# Designing an antibody against cuticle protein CPAP3

How does an antibody grip a surface where charged side chains, exposed backbone and oily patches lie close together? Charges need partners, and polar groups that lose their water need replacement hydrogen bonds. Our site, on cuticle protein CPAP3 from Pancrustacea, poses that problem. All structures and binding effects here are computed, and none has been tested experimentally.

Target: MLVLPNAEVVGFSCPDYVDPKSLSAKFLPFPRFPSGECGSYIICVDGHPRRIGCGDYQVFDDETLSCQDPEHVPSCRK

Starting antibody Fv: VH: EVQLVESGGGLVKPGGSLKLSCAASGFTFSKYYMSWVRQTPEKRLEWVAMISHDGSLKYYPDSVKGRFTISRDNAKNTLYLQMSSLRSEDTAMYYCARAIDMGLPGYWGQGTLVTVSS VL: DIQMTQSPASQSASLGESVTITCLASQTIDLNLAWYQQKPGKSPQLLIYAAFLKVDGVPSRFSGSGSGTKFSFKISSLQAEDFVSYYCQQYKKRPLTFGGGTKLEIK

Predicted starting complex, target first:
Amino acid sequence: MLVLPNAEVVGFSCPDYVDPKSLSAKFLPFPRFPSGECGSYIICVDGHPRRIGCGDYQVFDDETLSCQDPEHVPSCRK
Amino acid sequence: EVQLVESGGGLVKPGGSLKLSCAASGFTFSKYYMSWVRQTPEKRLEWVAMISHDGSLKYYPDSVKGRFTISRDNAKNTLYLQMSSLRSEDTAMYYCARAIDMGLPGYWGQGTLVTVSS
Amino acid sequence: DIQMTQSPASQSASLGESVTITCLASQTIDLNLAWYQQKPGKSPQLLIYAAFLKVDGVPSRFSGSGSGTKFSFKISSLQAEDFVSYYCQQYKKRPLTFGGGTKLEIK
Repeated sequence: MLVLPNAEVVGFSCPDYVDPKSLSAKFLPFPRFPSGECGSYIICVDGHPRRIGCGDYQVFDDETLSCQDPEHVPSCRK
Repeated sequence: EVQLVESGGGLVKPGGSLKLSCAASGFTFSKYYMSWVRQTPEKRLEWVAMISHDGSLKYYPDSVKGRFTISRDNAKNTLYLQMSSLRSEDTAMYYCARAIDMGLPGYWGQGTLVTVSS
Repeated sequence: DIQMTQSPASQSASLGESVTITCLASQTIDLNLAWYQQKPGKSPQLLIYAAFLKVDGVPSRFSGSGSGTKFSFKISSLQAEDFVSYYCQQYKKRPLTFGGGTKLEIK
């Protein structure tokens, strides 16, 4: 394959194995992970990480692995 | 196995009121944002309302703000849409939808028809 | 508000052909775009989200691409059951808005 992934996610490597009982496995085939930033999350597509932004005024919630209102994610209210 | 069943649609005159219900099953209702989306006779899809998982946050487009109220009863696994001051342009099939990522309606009910006509 | 301009409004095609449907957003929505299929008499069903991520169970002949303001949805090797309606939807910013729809008709 001559085309390389250009989307870089610094400091993240997709795991080789996703525990089928984990919350991230509910989003297969594209498991989700926190990005370290409130406004985005990481997905793994065929082992390659890709950053996906939440919508405007939304933050990623580690407990649901979904974008939520900041009111419901205390670590991201500011 | 996710099921959403809307009810309460019908024929109503302009200026009238109607309350729609959506019975949810097959998932933990209280963990999800929920929406109403309508489809007009011209087949145009319009988002109508959204409510947070605990009911504390509610969102509406300007076209229905002040006339429609979304609510939920998590003990009964039921979503509601109270409509008032109905207009002919509110005529549509009304769908209940389970949202992911605040606006991604991933699972839709089959709809309930609201007709606003003299 | 973000306007979604979907084209074409209708398209005729033959079995086994490919078609492409386009949605243009009036401002950037990054990757926050979904594609729905709607069969007659049924509710819409989500096929693709984040512009290119296929929902589990969606056939390989469906694909999505694009980012920012221009997005494409392609069906390759059209099957009889594909001749139905398709909608895009942005979920970047409230109010959430849909494209006007594309009805795909068999030639």

Binder residues carry HC (heavy chain) or LC (light chain), and unprefixed residues are the target's. Numbering is sequential along each chain. Each round builds on the best design so far and is compared with it.

## HC L57I, HC D101N and LC K93R

HC L57 rests on D69, E71 and H72, and LC K93 grazes D56. HC D101 forms a salt bridge with R32 and hydrogen-bonds to the C67 backbone. What do these substitutions do to binding?

They are predicted to impair it greatly and are dropped. No reliable pose emerges. Losing the charge opposite R32 is a plausible cause, though it is not tested alone.

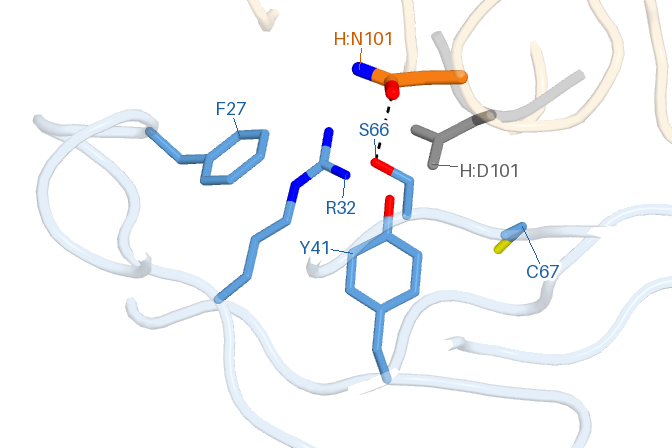
HC D101N near R32 and C67, with the old side chain gray, the new one orange and target residues blue. Throughout, dashed lines are the polar contacts of just the one model drawn; a bond that most other predictions lack is treated as absent in the text.

## HC G103N

HC G103, in CDR-H3, makes no lasting target contact. Does asparagine help, hurt or do nothing?

It helps in the prediction and is carried forward. HC N103 only brushes Q58, but HC I100 and HC Y107 now meet F27, and HC M102 gains a backbone hydrogen bond with C67. Replacing flexible glycine may settle the loop against the target.

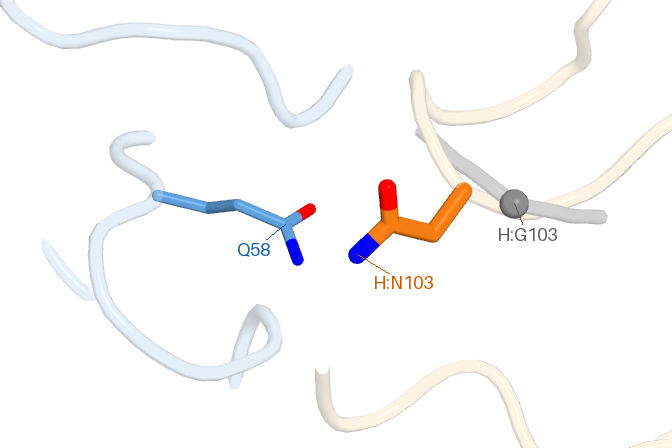
HC G103N beside Q58.

## HC S52W, LC A50V and LC L53F

HC S52 skims H72, LC A50 skims I52, and LC L53 lies against F30 and I43. Should this variant get priority?

No, predicted binding falls sharply. HC W52 reaches D69, E71 and H72, LC V50 meets I52, and LC F53 contacts I43 and V45. However, HC Y33 and HC L57 lose contacts with D69, suggesting that the added bulk displaces more valuable interactions.

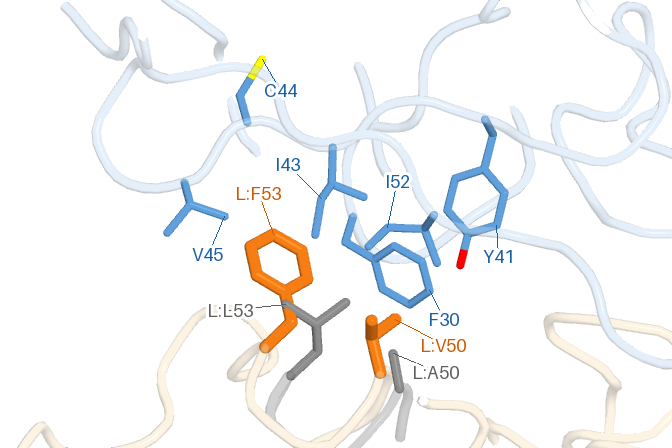
LC L53F and LC A50V near F30, I43, V45 and I52.

## HC Y33H, LC F52V and LC L53A

HC Y33 touches Q68 and hydrogen-bonds to H72 and to D69's side chain and backbone. LC F52 meets R50, while LC L53 covers F30 and I43. How will complex formation respond?

It is predicted to be disfavoured, so the set is discarded. HC H33 keeps only Q68, and both smaller LC residues make glancing contacts. New bonds elsewhere, including a salt bridge from LC R94 to D69, apparently cannot compensate.

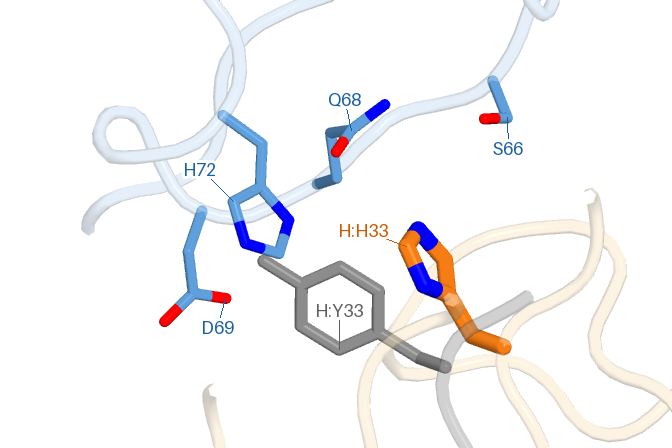
HC Y33H near Q68, D69 and H72.

## HC Y32F, HC S56Q and HC M102A

HC Y32 has no stable partner, and HC S56 hydrogen-bonds to H72. HC M102 leans on Q58, Q68 and D69 while bonding backbone to backbone with C67. What happens to binding?

It is predicted to improve, and all three substitutions are kept. HC F32 and HC Q56 make no lasting contact, while HC A102 retains the backbone bond. LC R94 gains a salt bridge with D69, and LC F52 meets I52. Trimming methionine may allow better seating, but no single substitution can take the credit.

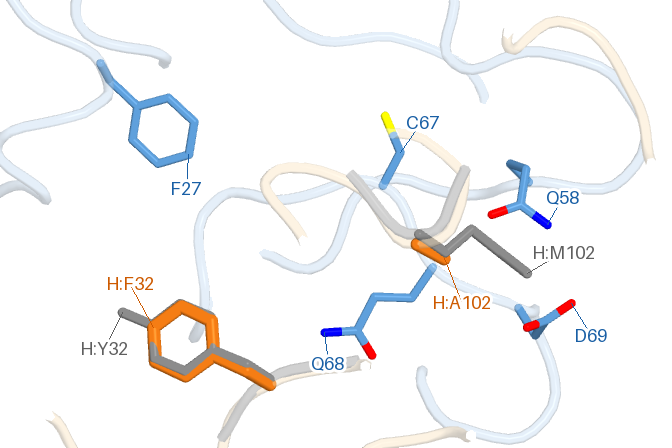
HC M102A and HC Y32F, with F27, Q58, C67, Q68 and D69.

## HC Y33T

HC Y33 lies against Q68 and D69, hydrogen-bonding to the latter's side chain and backbone. Is threonine helpful, harmful or neutral?

The prediction says harmful, so tyrosine stays. HC T33 merely grazes Q68. Threonine offers a hydroxyl too, but, like histidine, probably lacks the reach to bond with D69.

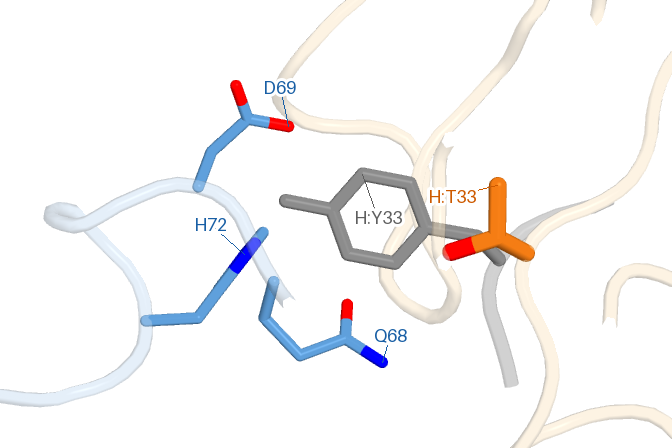
HC Y33T near Q68, D69 and H72.

## HC H53N, HC D101Y and LC K92Y

HC H53 touches H72, and HC D101 binds R32 and C67. LC K92 holds D56 through a salt bridge and a backbone hydrogen bond. Is this one worth making?

No, binding is expected to drop steeply. The model finds no dependable arrangement, perhaps because neither tyrosine can replace the salt bridge it removes.

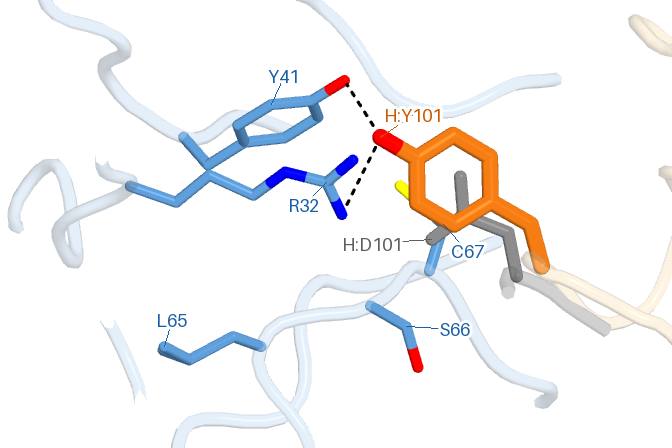
HC D101Y near R32, Y41 and C67.

## HC L57K, HC Y107D and LC L31I

HC L57 spans D69, E71 and H72. HC Y107 now lacks a steady contact, and LC L31 brushes I52. Will the complex form more readily?

Less readily, the model predicts, and the set is dropped. LC I31 settles against I52, and HC D107 has no partner. HC K57 touches only E71, without a salt bridge, while HC Y59 stops pressing on D69. Leucine's shape may matter more here than a complementary charge.

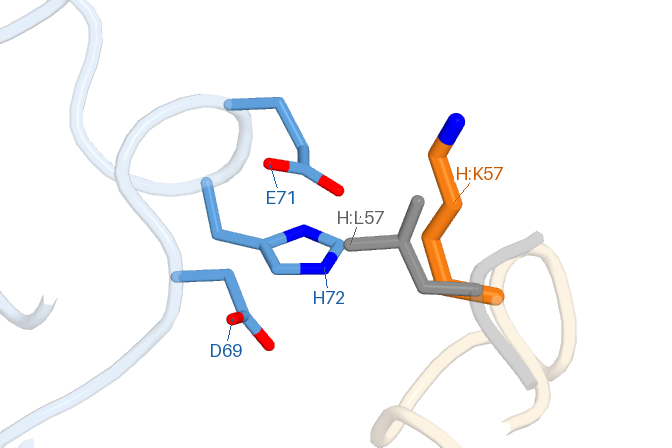
HC L57K near D69, E71 and H72.

## HC Y59G, HC I100Q and HC A102R

HC Y59 hydrogen-bonds to D69, HC I100 rests on F27, and HC A102 pairs with the C67 backbone. What is the effect on binding?

Predicted binding is severely impaired, and these are rejected. No trustworthy pose remains to inspect, but deleting a D69 partner and placing a polar group against F27 could both contribute.

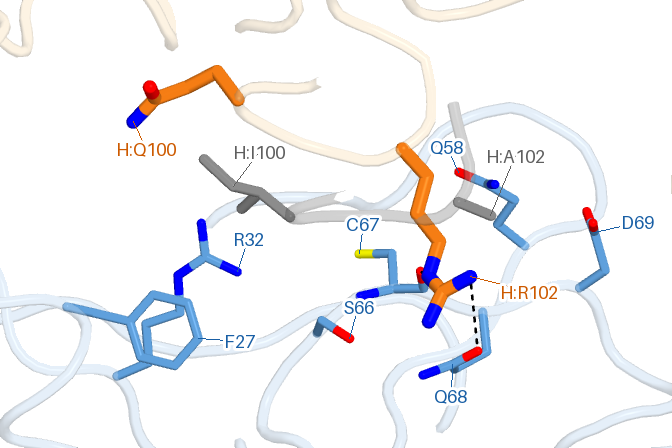
HC A102R and HC I100Q, with F27, R32, C67 and D69.

## HC L57Y, HC Y59N and HC A102I

HC L57 and HC Y59 both contact D69, while HC A102 bonds to C67. Do the replacements help, hurt or leave things alone?

They hurt badly in the model and are not kept. HC I102 retains the backbone bond and adds contacts with Q58, Q68 and D69. Yet HC Y57 touches only E71 and H72, HC N59 loses contact, and HC Y33 loses its bond to the D69 backbone. The disrupted network around D69 likely outweighs the extra packing.

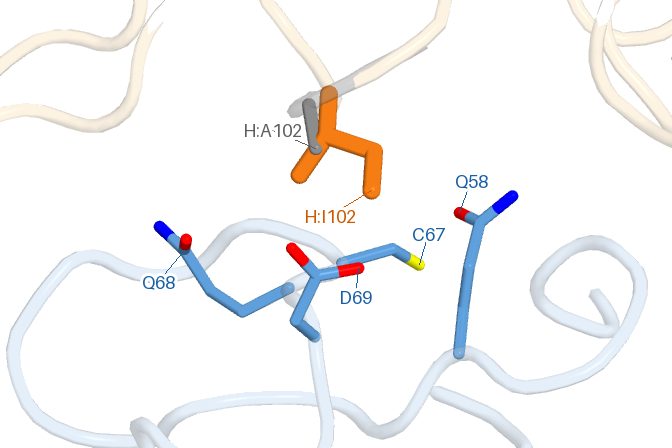
HC A102I near Q58, C67, Q68 and D69.

## HC Y33S, HC D101R and LC F52L

HC Y33 bonds to D69, HC D101 pairs with R32, and LC F52 touches I52. Should these move up the list to make?

No, computed binding falls a long way, with no credible pose. Serine is probably too short for D69, and arginine would put a positive charge opposite R32.

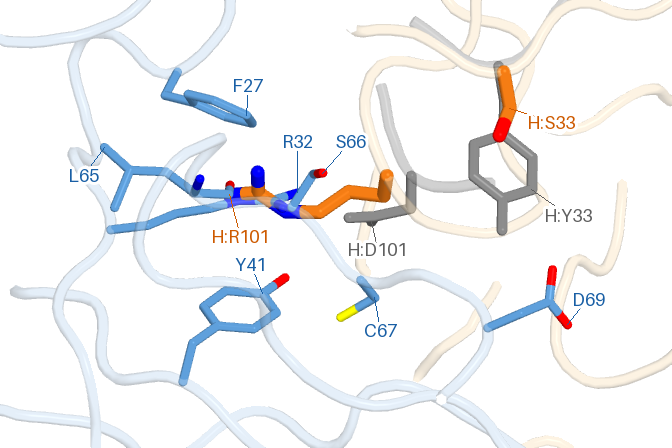
HC D101R and HC Y33S laid onto the earlier design's pose, near R32, C67 and D69.

## LC V55L

LC V55 lightly touches L28 and P29. How does leucine affect complex formation?

It is predicted to be essentially unaffected, so valine stays. LC L55 just skims P29, suggesting a peripheral position.

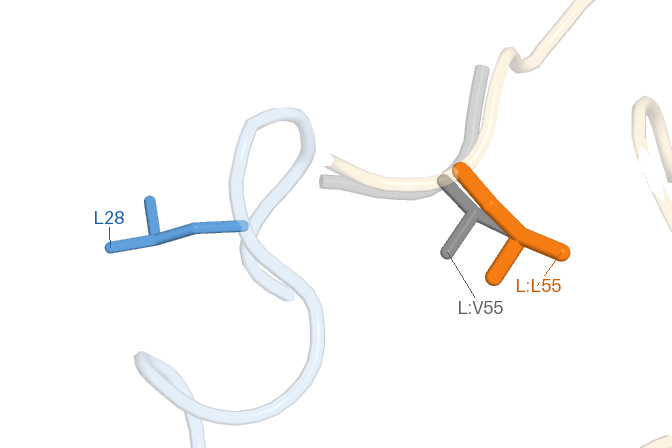
LC V55L beside L28.

## LC V55M

Starting again from LC V55, at the edge of L28 and P29, what does methionine do to binding?

It has no clear predicted effect and is not adopted. LC M55 also only brushes P29, so extra length seems to find little to grip.

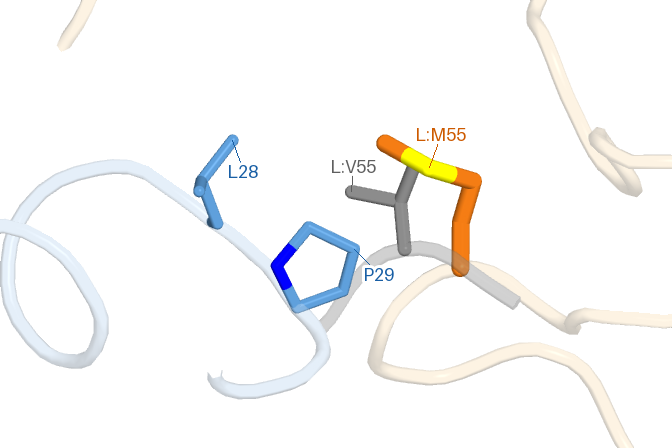
LC V55M near L28 and P29.

## HC D54H, HC L57Y and LC F52I

HC D54 grazes H72, HC L57 covers D69, E71 and H72, and LC F52 meets I52. Is this a gain, a loss or neither?

It is a predicted loss and is set aside. HC H54 has no steady partner, and LC I52 shifts to L4. HC Y57 again misses D69. Although HC H53 gains a hydrogen bond to Q68, HC Y59 loses its bond to D69, which may matter more.

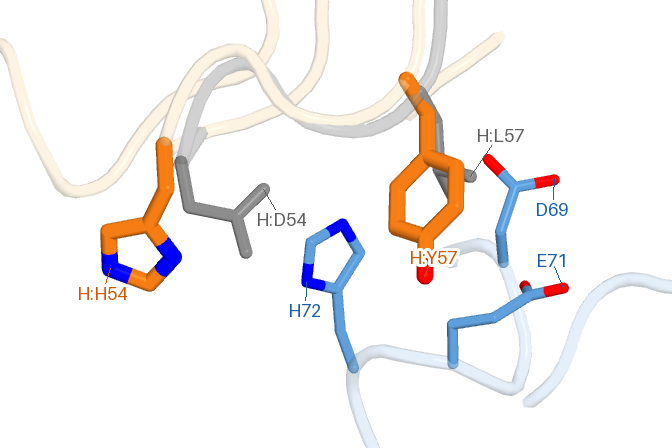
HC L57Y and HC D54H near D69, E71 and H72.

## LC F52G

LC F52 rests its ring on I52. Does glycine deserve priority?

Not particularly, since predicted binding is about the same, and phenylalanine stays. LC G52 loses contact, but HC I100 reaches L28, and LC Y49 meets L28 and I43. These gains may offset the missing ring.

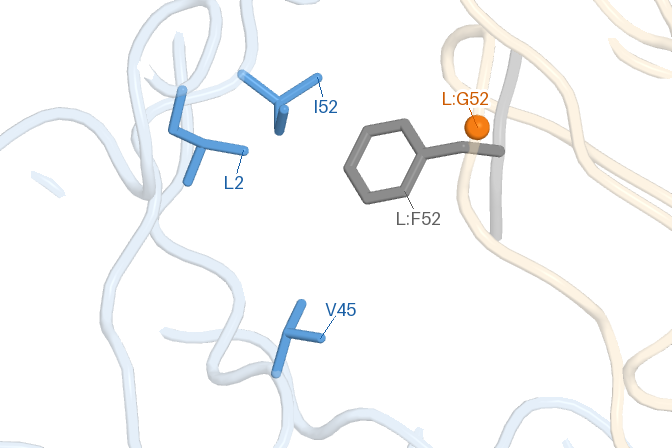
LC F52G near L2, V45 and I52.

## HC S52A, HC D101Y and LC K92R

HC S52 touches H72, HC D101 holds R32 and C67, and LC K92 pairs with D56. What becomes of complex formation?

It is predicted to be strongly disfavoured, and the set is dropped. No convincing pose appears even though LC R92 remains positive. Suspicion falls on replacing HC D101, a change shared with several earlier variants that lacked a reliable pose.

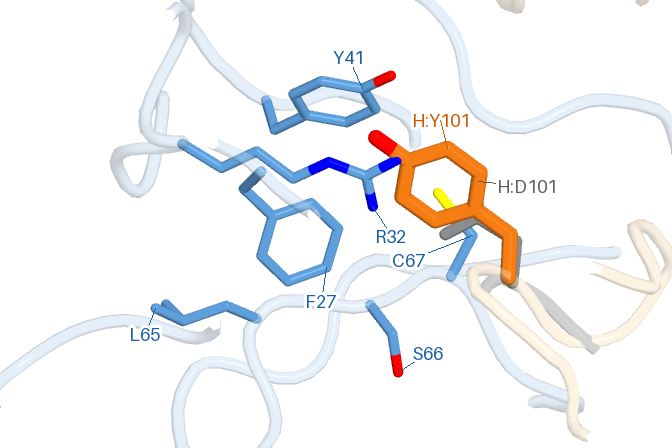
HC D101Y laid onto the earlier design's pose, near R32, Y41 and C67.

## The resulting design

The best design combines HC G103N with HC Y32F, HC S56Q and HC M102A. Its predicted binding is far better than the starting antibody's, with moderate confidence in the modelled interface.

Final sequence: VH: EVQLVESGGGLVKPGGSLKLSCAASGFTFSKFYMSWVRQTPEKRLEWVAMISHDGQLKYYPDSVKGRFTISRDNAKNTLYLQMSSLRSEDTAMYYCARAIDANLPGYWGQGTLVTVSS VL: DIQMTQSPASQSASLGESVTITCLASQTIDLNLAWYQQKPGKSPQLLIYAAFLKVDGVPSRFSGSGSGTKFSFKISSLQAEDFVSYYCQQYKKRPLTFGGGTKLEIK

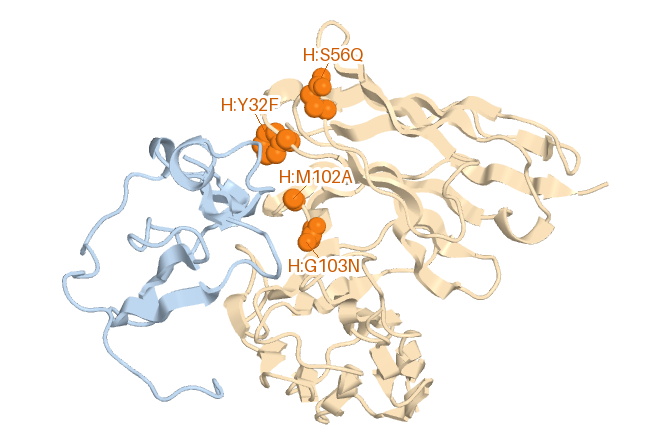
The final complex, with the target pale blue, the binder pale orange and side chains that differ from the start as orange spheres.

## What this target wants

The predictions favour surrounding D69 with long hydrogen-bonding tyrosines at HC 33 and HC 59, leucine at HC 57, and the positive LC R94. They also favour aspartate at HC 101 facing R32 and lysine at LC 92 facing D56. Among these, only HC Y33 was changed alone.

In CDR-H3, asparagine is preferred to glycine at HC 103, and alanine at HC 102 suffices for the backbone bond to C67. Hydrophobic HC I100 and LC L53 cover F27, F30 and I43, while LC 52 and LC 55 appear tolerant.

The modelled results argue against shortening the two tyrosines, removing or reversing the charge at HC 101, or adding bulk at the expense of contacts with D69.